Side-chain changes in a minibinder against a clostridial HicB-like antitoxin

Target sequence: MNKELNYYLNLTYSFNVRPDLDDGGYIVEFPDIRYCVGTGDTPEEAIGDAMIAKEEWIKAAYENQITIPEPGGSEDYNGRITLRIPKSLHRKIIETAKKEGVSANQFLNYLISTGIGKKDV

Starting binder sequence: MSVEFFVDGRLYKAQQLPRNKPPINILIFARINDHWEIVDGVLLRRANDISEEELREEGEKAVRAL

Predicted structure:
């Protein structure tokens, strides 16, 4: 919820470096910032160029009152949770899902959705 | 530098981001529901500089390709 430009300019965004097979040199991209790239004849030059491009992208987005995506903090949920449960519960889930003709994941989704709905908030 | 233009009744803006060298980096904005959204980006790897008219032409080309 920070509205200051410097807040966004001080965030650390992950980046990828790859060879530019079409034009030679290297391309640097930011997974969390669309349409923002840097280029250079060496990886170091491409990274430096990308950092300039990132600063200018952020300034342009801020100036135009566009929501600036935050690194890894876009609040996107990928739907994956790692869970460990007792063996007896694991068996019950597998057996019940098979009996109901659904996958264990489908059955767990049902149970979780139902439990969340009952708490109401 | 930036220029605004219309394509099919919608307002767009092409803005050149400052760079010391090629490529020329252009962001394309669309005006949607009283706010700007970034809808494209254009890199001109062989251009050393771009005029306001060339910026508008590149912006219109990018929008029509969406």
């Amino acid at each position: 919820m920070n509205k200051e430009l410097n807040y966004y300019l001080n965030l650390t965004y992950s980046f990828n470096v790859r060879p530019d097979l079409d034009d030679g040199g290297y391309i640097v991209e930011f997974p969390d910032i669309r349409y923002c790239v840097g280029t250079g004849d060496t990886p170091e030059e491409a990274i430096g160029d990308a950092m300039i491009a990132k600063e200018e992208w952020i300034k342009a987005a801020y100036e135009n009152q566009i929501t600036i995506p935050e690194p890894g903090g876009s609040e996107d949920y990928n739907g994956r949770i790692t869970l460990r449960i007792p063996k007896s519960l694991h068996r019950k889930i597998i057996e019940t899902a098979k009996k109901e003709g659904v996958s264990a994941n489908q059955f767990l989704n049902y149970l979780i959705s139902t439990g969340i709905g009952k708490k109401d908030v | 530098m930036s220029v605004e233009f219309f394509v099919d009744g919608r307002l767009y803006k092409a803005q050149q981001l400052p760079r010391n060298k090629p490529p020329i980096n252009i962001l394309i904005f669309a005006r949607i529901n009283d706010h700007w959204e970034i809808v494209d980006g254009v890199l001109l790897r062989r251009a050393n500089d771009i005029s306001e008219e060339e910026l508008r032409e590149e912006g219109e080309k990018a929008v029509r390709a969406l």

The target was a HicB-like antitoxin domain-containing protein from Clostridia. Its site for the 66-residue binder combined a hydrophobic surface (Tyr35, Val37, Ala53, Trp57, Ala60, Ile66) with the polar Asn64 and several acidic residues (Asp20, Asp23, Asp49, Glu56, Glu63). All structures and outcomes were computed predictions, untested by experiment. Each candidate was made from, and compared with, the best design so far, called the template.

The first candidate carried Gln15Ser/Glu37Met. Binder Gln15 had grazed target Ala60, Glu63 and Asn64, and binder Glu37 had grazed target Ile66. The candidate ranked far lower. Ser15 made no lasting contact, while Met37 met target Val102, Gln106 and Tyr110, and binder Arg10 reached target Lys99 and Glu100. These contacts outside the site suggested an altered pose.

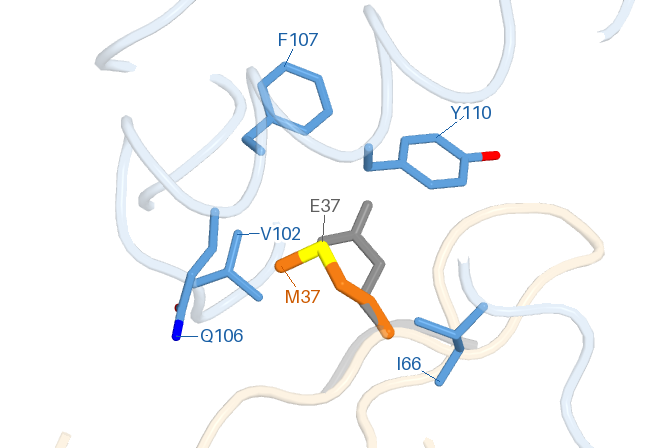
Glu37Met, with the old binder overlaid on the new pose, the old side chain gray, the new one orange, and target Ile66, Val102, Gln106 and Tyr110 blue. Dashes in these pictures mark polar contacts in a single prediction; only those that persist from model to model count as bonds in the text.

Leu17Phe enlarged a loop residue that lay against target Glu56. The result was expected to be a much weaker binder. Phe17 kept that contact and added target Trp57, so lost contacts were not the explanation; the ring may have fitted poorly against the helix.

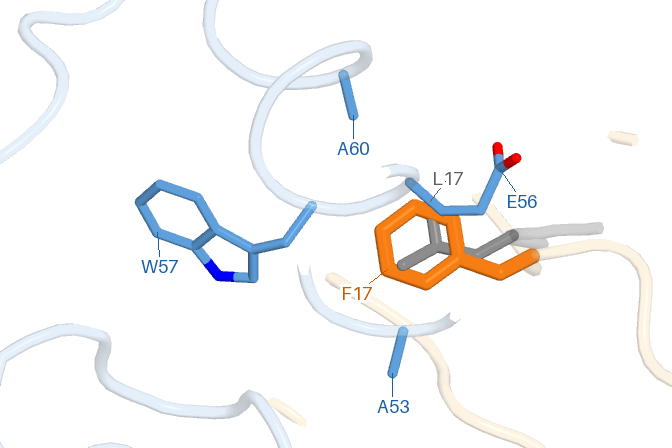
Leu17Phe beside target Ala53, Glu56, Trp57 and Ala60.

Leu27Ile/Phe29Asn altered the third strand, where Leu27 rested on target Trp57 and Phe29 on target Asn64 and Ile66. This pair ranked far lower. Both new residues made only glancing contacts, and binder Trp36 lost target Asn64. Reduced hydrophobic packing was the likely cause, although the two changes were not separated.

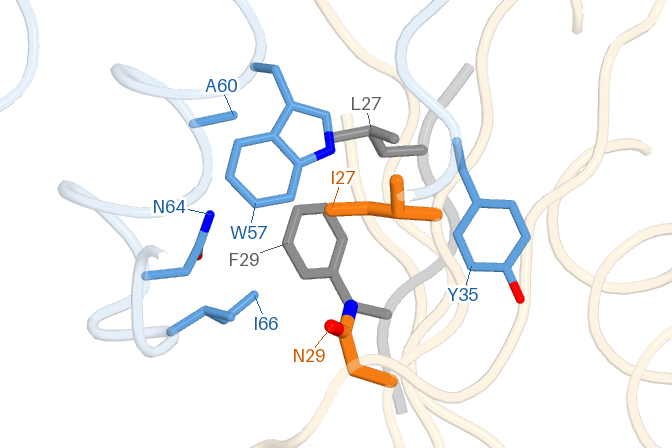
Leu27Ile/Phe29Asn with target Tyr35, Trp57, Asn64 and Ile66.

Arg45Ser replaced a loop arginine that formed salt bridges with target Asp20 and Asp23. The ranking was essentially unchanged, and the template was kept. Ser45 had no stable contact, which suggested that these bridges added little, as is common for charges exposed to water.

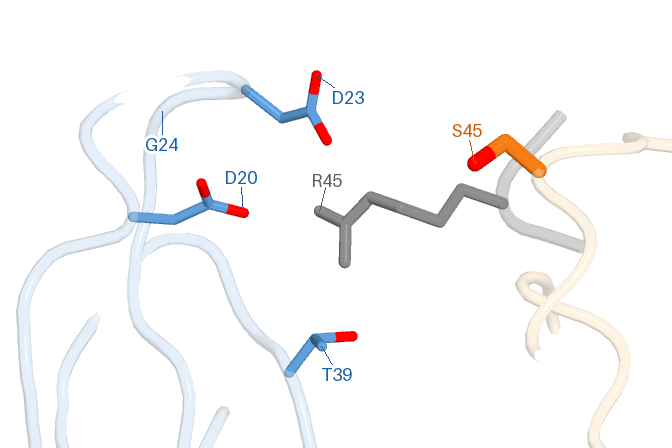
Arg45Ser near target Asp20, Asp23, Gly24 and Thr39.

In the fourth strand, Leu43Val shortened a side chain touching target Val37. The candidate ranked lower. Val43 still reached that residue, and new contacts appeared elsewhere, but binder Val39 lost its backbone hydrogen bond to target Tyr35 and binder Trp36 lost target Ile66. The strand may have shifted unfavorably.

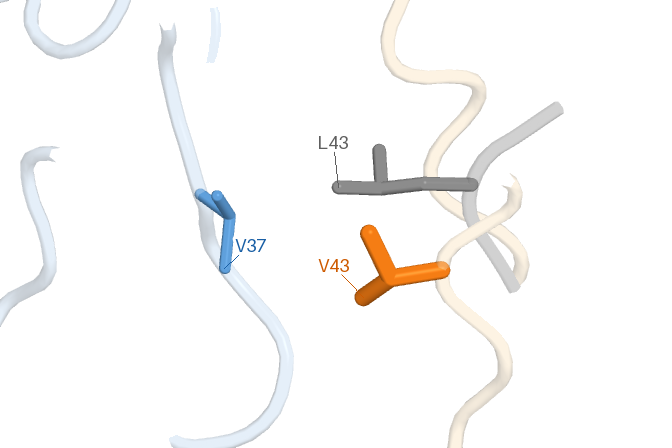
Leu43Val and target Val37.

Pro18Ile/Trp36Phe changed a loop proline lying on target Glu56 and a fourth-strand tryptophan covering target Asn64 and Ile66. A weaker binder was predicted. Both replacements only brushed those partners. The smaller ring plausibly covered too little surface, though the loop change could also have contributed.

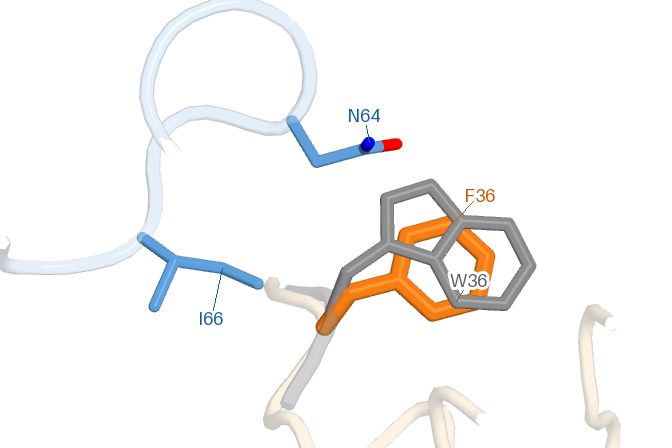
Trp36Phe beside target Asn64 and Ile66.

Pro18Tyr changed only the proline next to target Glu56. It ranked about level with the template and was not adopted. Tyr18 touched the glutamate only lightly, implying that close packing from this position was dispensable.

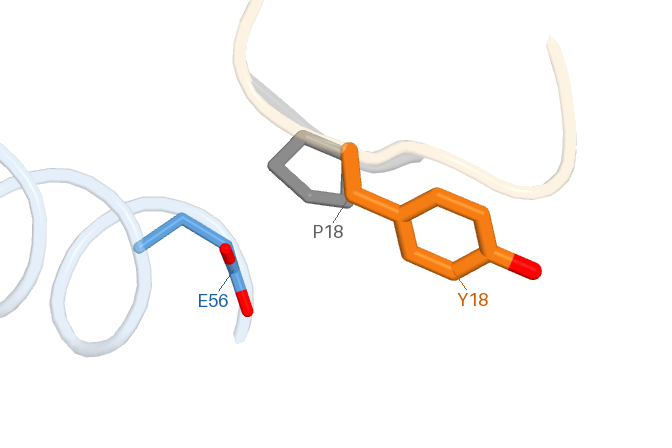
Pro18Tyr and target Glu56.

Lys13His/Trp36Leu replaced a second-strand lysine hydrogen-bonded to target Asn64, along with the tryptophan on target Asn64 and Ile66. This candidate was expected to bind much more weakly. Leu36 retained both partners, but His13 lost the hydrogen bond. The shorter reach of histidine, the smaller surface of leucine, or both may have been responsible.

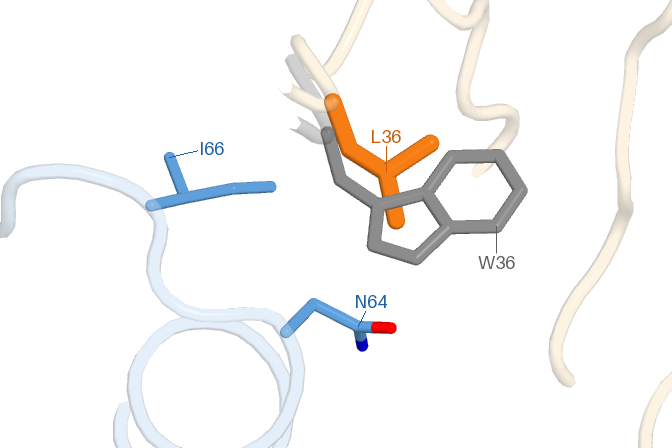
Trp36Leu with target Asn64 and Ile66.

Leu17Ile/Leu43Ala exchanged the leucines that contacted target Glu56 and Val37, respectively. It ranked lower. Ile17 kept its contact, but Ala43 had none, and binder Arg45 lost both salt bridges. Gains elsewhere, including hydrogen bonds to target Glu63 and Thr39, apparently did not compensate.

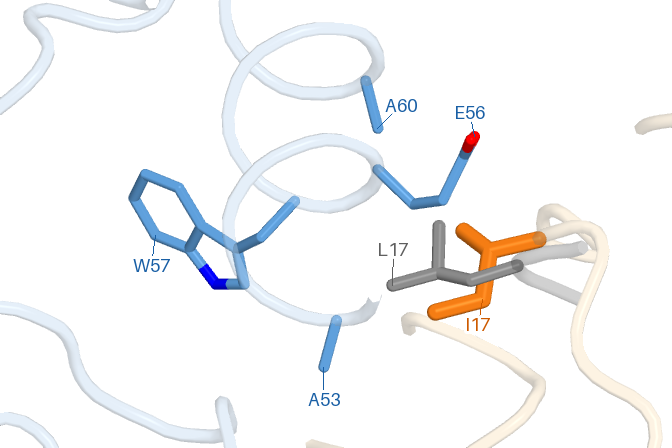
Leu17Ile near target Ala53, Glu56, Trp57 and Ala60.

Gly41Ala added a methyl group where the fourth strand skimmed target Tyr35. Predicted binding stayed about the same, and the starting design remained the template. Ala41 now sat against the tyrosine, a gain perhaps too small to matter.

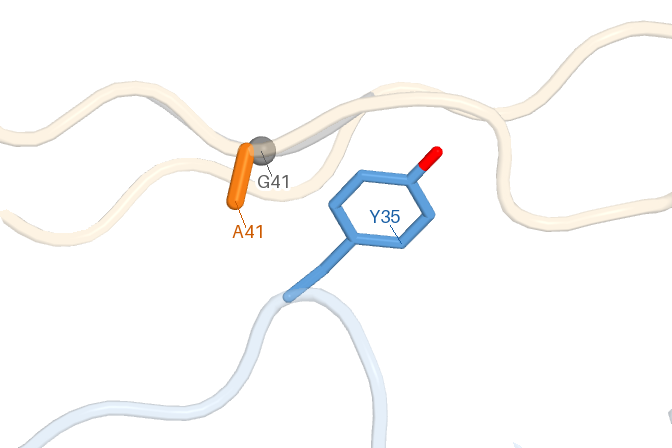
Gly41Ala and target Tyr35.

Arg19Ser/Asn25Arg moved an arginine from a loop to the third strand. Arg19 had formed a salt bridge with target Asp49, while Asn25 had scarcely reached target Val37 and Ala53. The candidate was expected to be a stronger binder and became the template. Ser19 made no steady contact, but Arg25 took over the bridge, lay against target Ala53 and hydrogen-bonded to the backbone of target Val37. The strand probably offered the charge a better anchor.

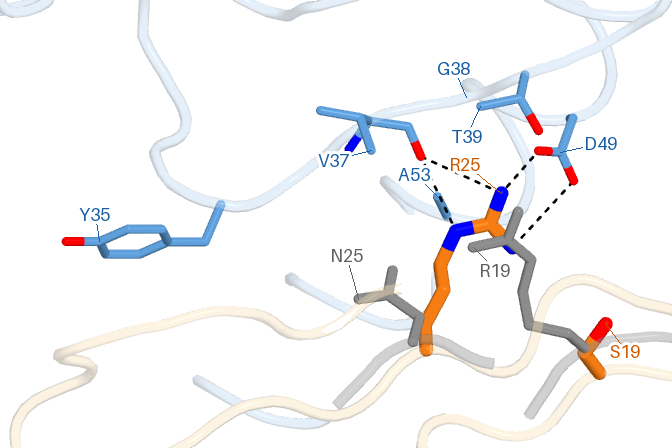
Arg19Ser/Asn25Arg with target Val37, Asp49 and Ala53.

On this template, Arg45Tyr replaced the partner of target Asp20 and Asp23. The ranking hardly moved, and the change was dropped. Tyr45 merely grazed target Thr39, again suggesting that those salt bridges were optional.

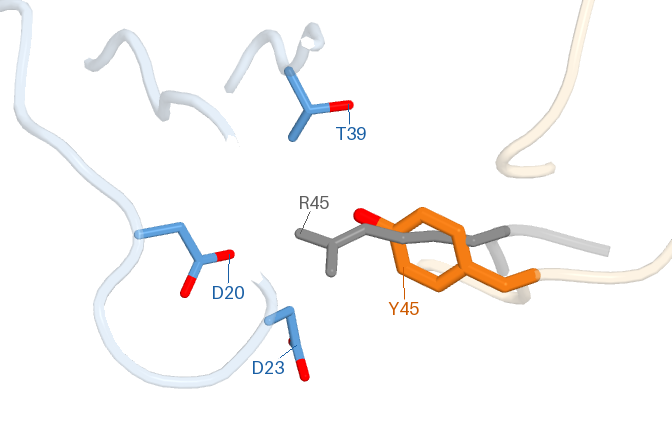
Arg45Tyr near target Asp20, Asp23 and Thr39.

Pro18Asn substituted a small polar residue for the proline on target Glu56. It ranked higher and was carried forward. Asn18 had no persistent contact, and binder Arg25 and Leu43 lost their interactions with target Val37. The contacts did not explain the gain; asparagine may have allowed a more favorable loop shape.

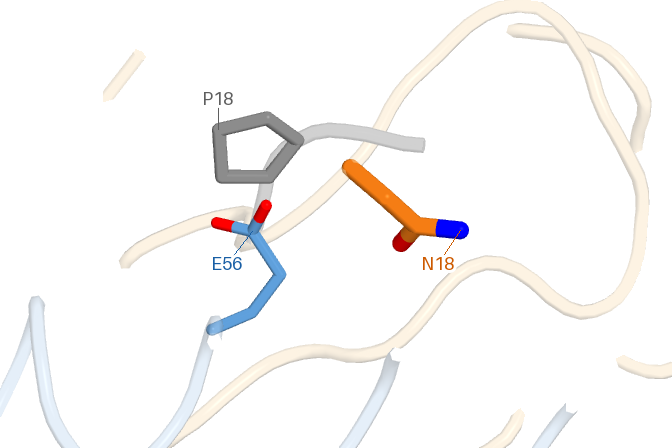
Pro18Asn and target Glu56.

Leu17Gly/Asp40Ser removed the side chain resting on target Glu56 and altered a fourth-strand aspartate in marginal contact with target Tyr35. The pair ranked below the new template. Gly17 and Ser40 only skimmed those residues. Binder Asn18 and Arg25 gained hydrogen bonds to target Glu56 and Val37, which possibly failed to offset the missing leucine.

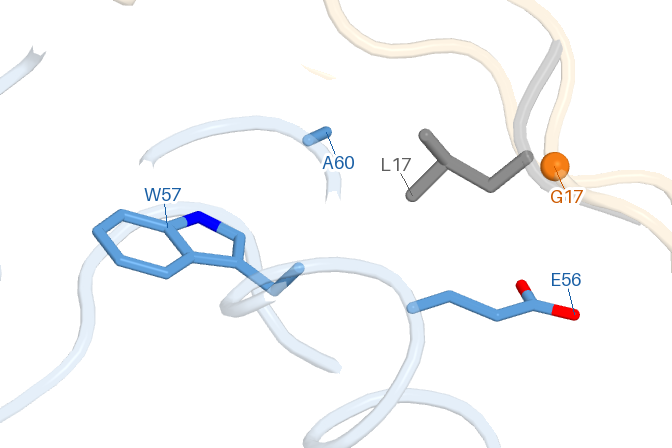
Leu17Gly beside target Glu56, Trp57 and Ala60.

Leu27Phe/Asp40Tyr put aromatic rings in place of the leucine on target Trp57 and the aspartate near target Tyr35. A much weaker binder was expected. Phe27 contacted target Glu56, Trp57 and Ala60, while Tyr40 remained peripheral. The broader contact may have reflected crowding rather than a better fit.

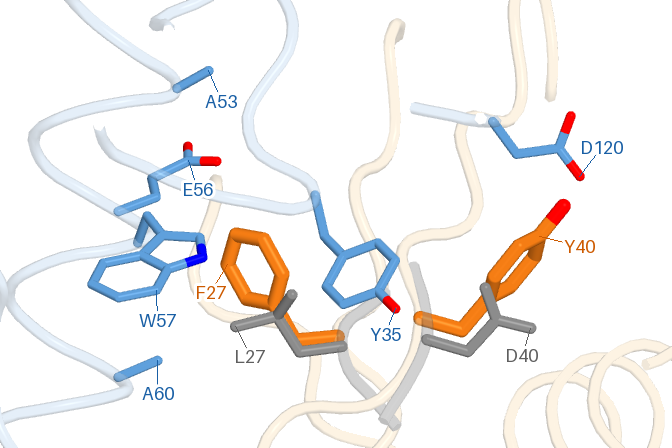
Leu27Phe/Asp40Tyr with target Tyr35, Glu56, Trp57 and Ala60.

Leu17Gly/Val39Ile changed the leucine on target Glu56 and the valine whose backbone bonded to target Tyr35. This candidate ranked lower. Ile39 preserved that bond and the backbone of binder Asn18 gained one to target Glu56, but Gly17 made little contact. Lost leucine packing was a plausible cause in both glycine candidates.

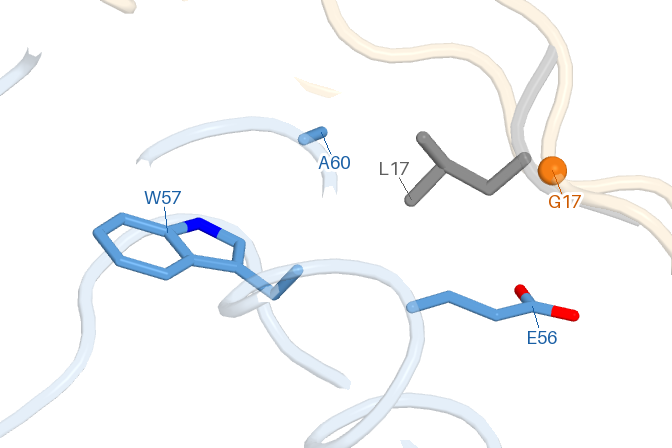
Leu17Gly near target Glu56, Trp57 and Ala60.

Leu17His/Val39Met varied the same partners of target Glu56 and Tyr35. The ranking fell sharply. Met39 kept the backbone bond, and His17 touched target Glu56 and Trp57, as phenylalanine had. The parallel suggested that rings suited position 17 poorly, although an effect of methionine could not be excluded.

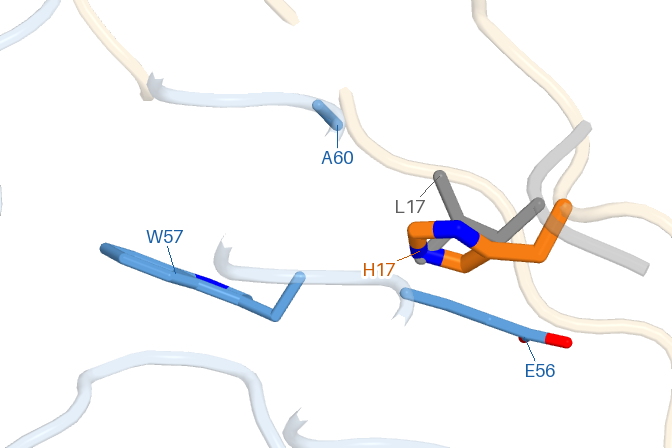
Leu17His with target Glu56, Trp57 and Ala60.

Lys13Leu/Arg45Ala removed two positive side chains, one bonded to target Asn64 and the other to target Asp20 and Asp23. It was expected to be a far weaker binder. Neither replacement kept those bonds. Because other changes at position 45 had been neutral, loss of the lysine was the likelier cause.

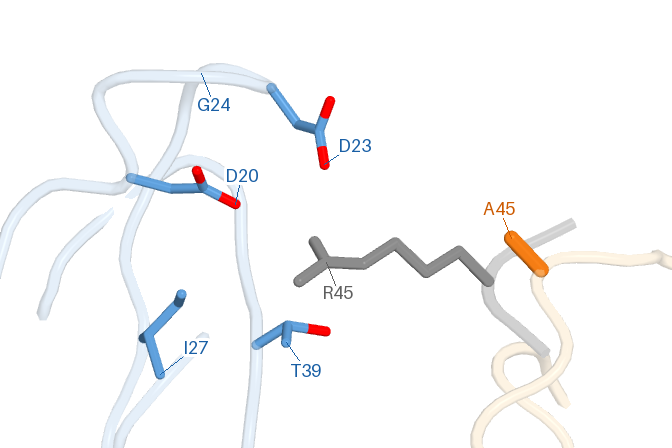
Arg45Ala near target Asp20, Asp23, Ile27 and Thr39.

Arg25Asn/Asp40Ser reverted the arginine that engaged target Asp49 and Ala53, and replaced the aspartate near target Tyr35. The candidate ranked far lower. Both new residues made only faint contacts. With serine at binder position 19, target Asp49 was left without a salt bridge to the binder, which probably accounted for much of the drop.

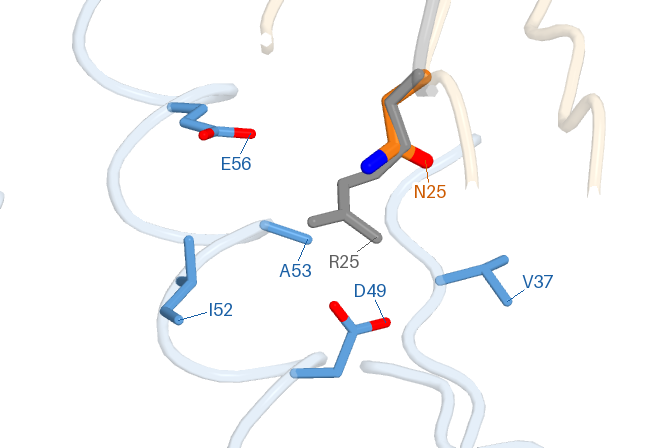
Arg25Asn beside target Val37, Asp49 and Ala53.

The best design overall carried Pro18Asn/Arg19Ser/Asn25Arg. It ranked far higher than the starting design, and its interface was predicted with confidence.

Final binder sequence: MSVEFFVDGRLYKAQQLNSNKPPIRILIFARINDHWEIVDGVLLRRANDISEEELREEGEKAVRAL

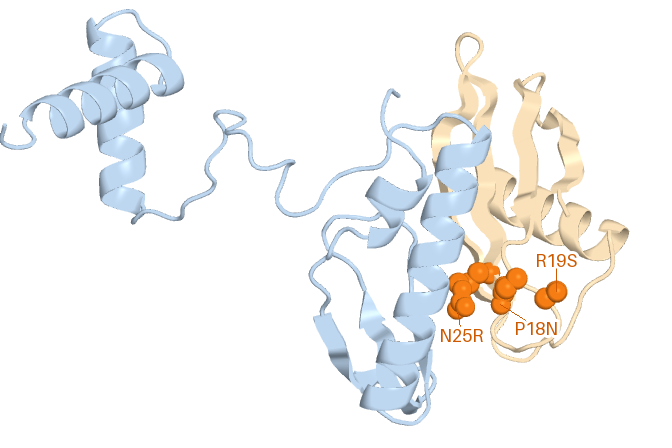
The final complex, with the target pale blue, the binder pale orange and the side chains that differ from the start as orange spheres.

Overall, the predictions favored a binder with closely fitted hydrophobic strands: Leu27 on target Trp57, the large aromatics Phe29 and Trp36 on target Asn64 and Ile66, and Ile38, which was never varied, on target Tyr35, Trp57 and Ile66. Around these, they favored a strand arginine at position 25 for target Asp49, a long hydrogen-bond donor such as Lys13 for target Asn64, and a backbone bond from position 39 to target Tyr35. Binder Gln15 also bonded to target Glu63 and Asn64 in the final model. In the binder loop, leucine was preferred at 17 and asparagine at 18, whereas position 45 tolerated losing its charge.

The predictions disfavored rings or glycine at binder position 17, shorter side chains at 13, 29, 36 or 43, and reshaping Leu27, although many of these preferences rested on paired changes. Added contacts alone did not reliably signal stronger predicted binding.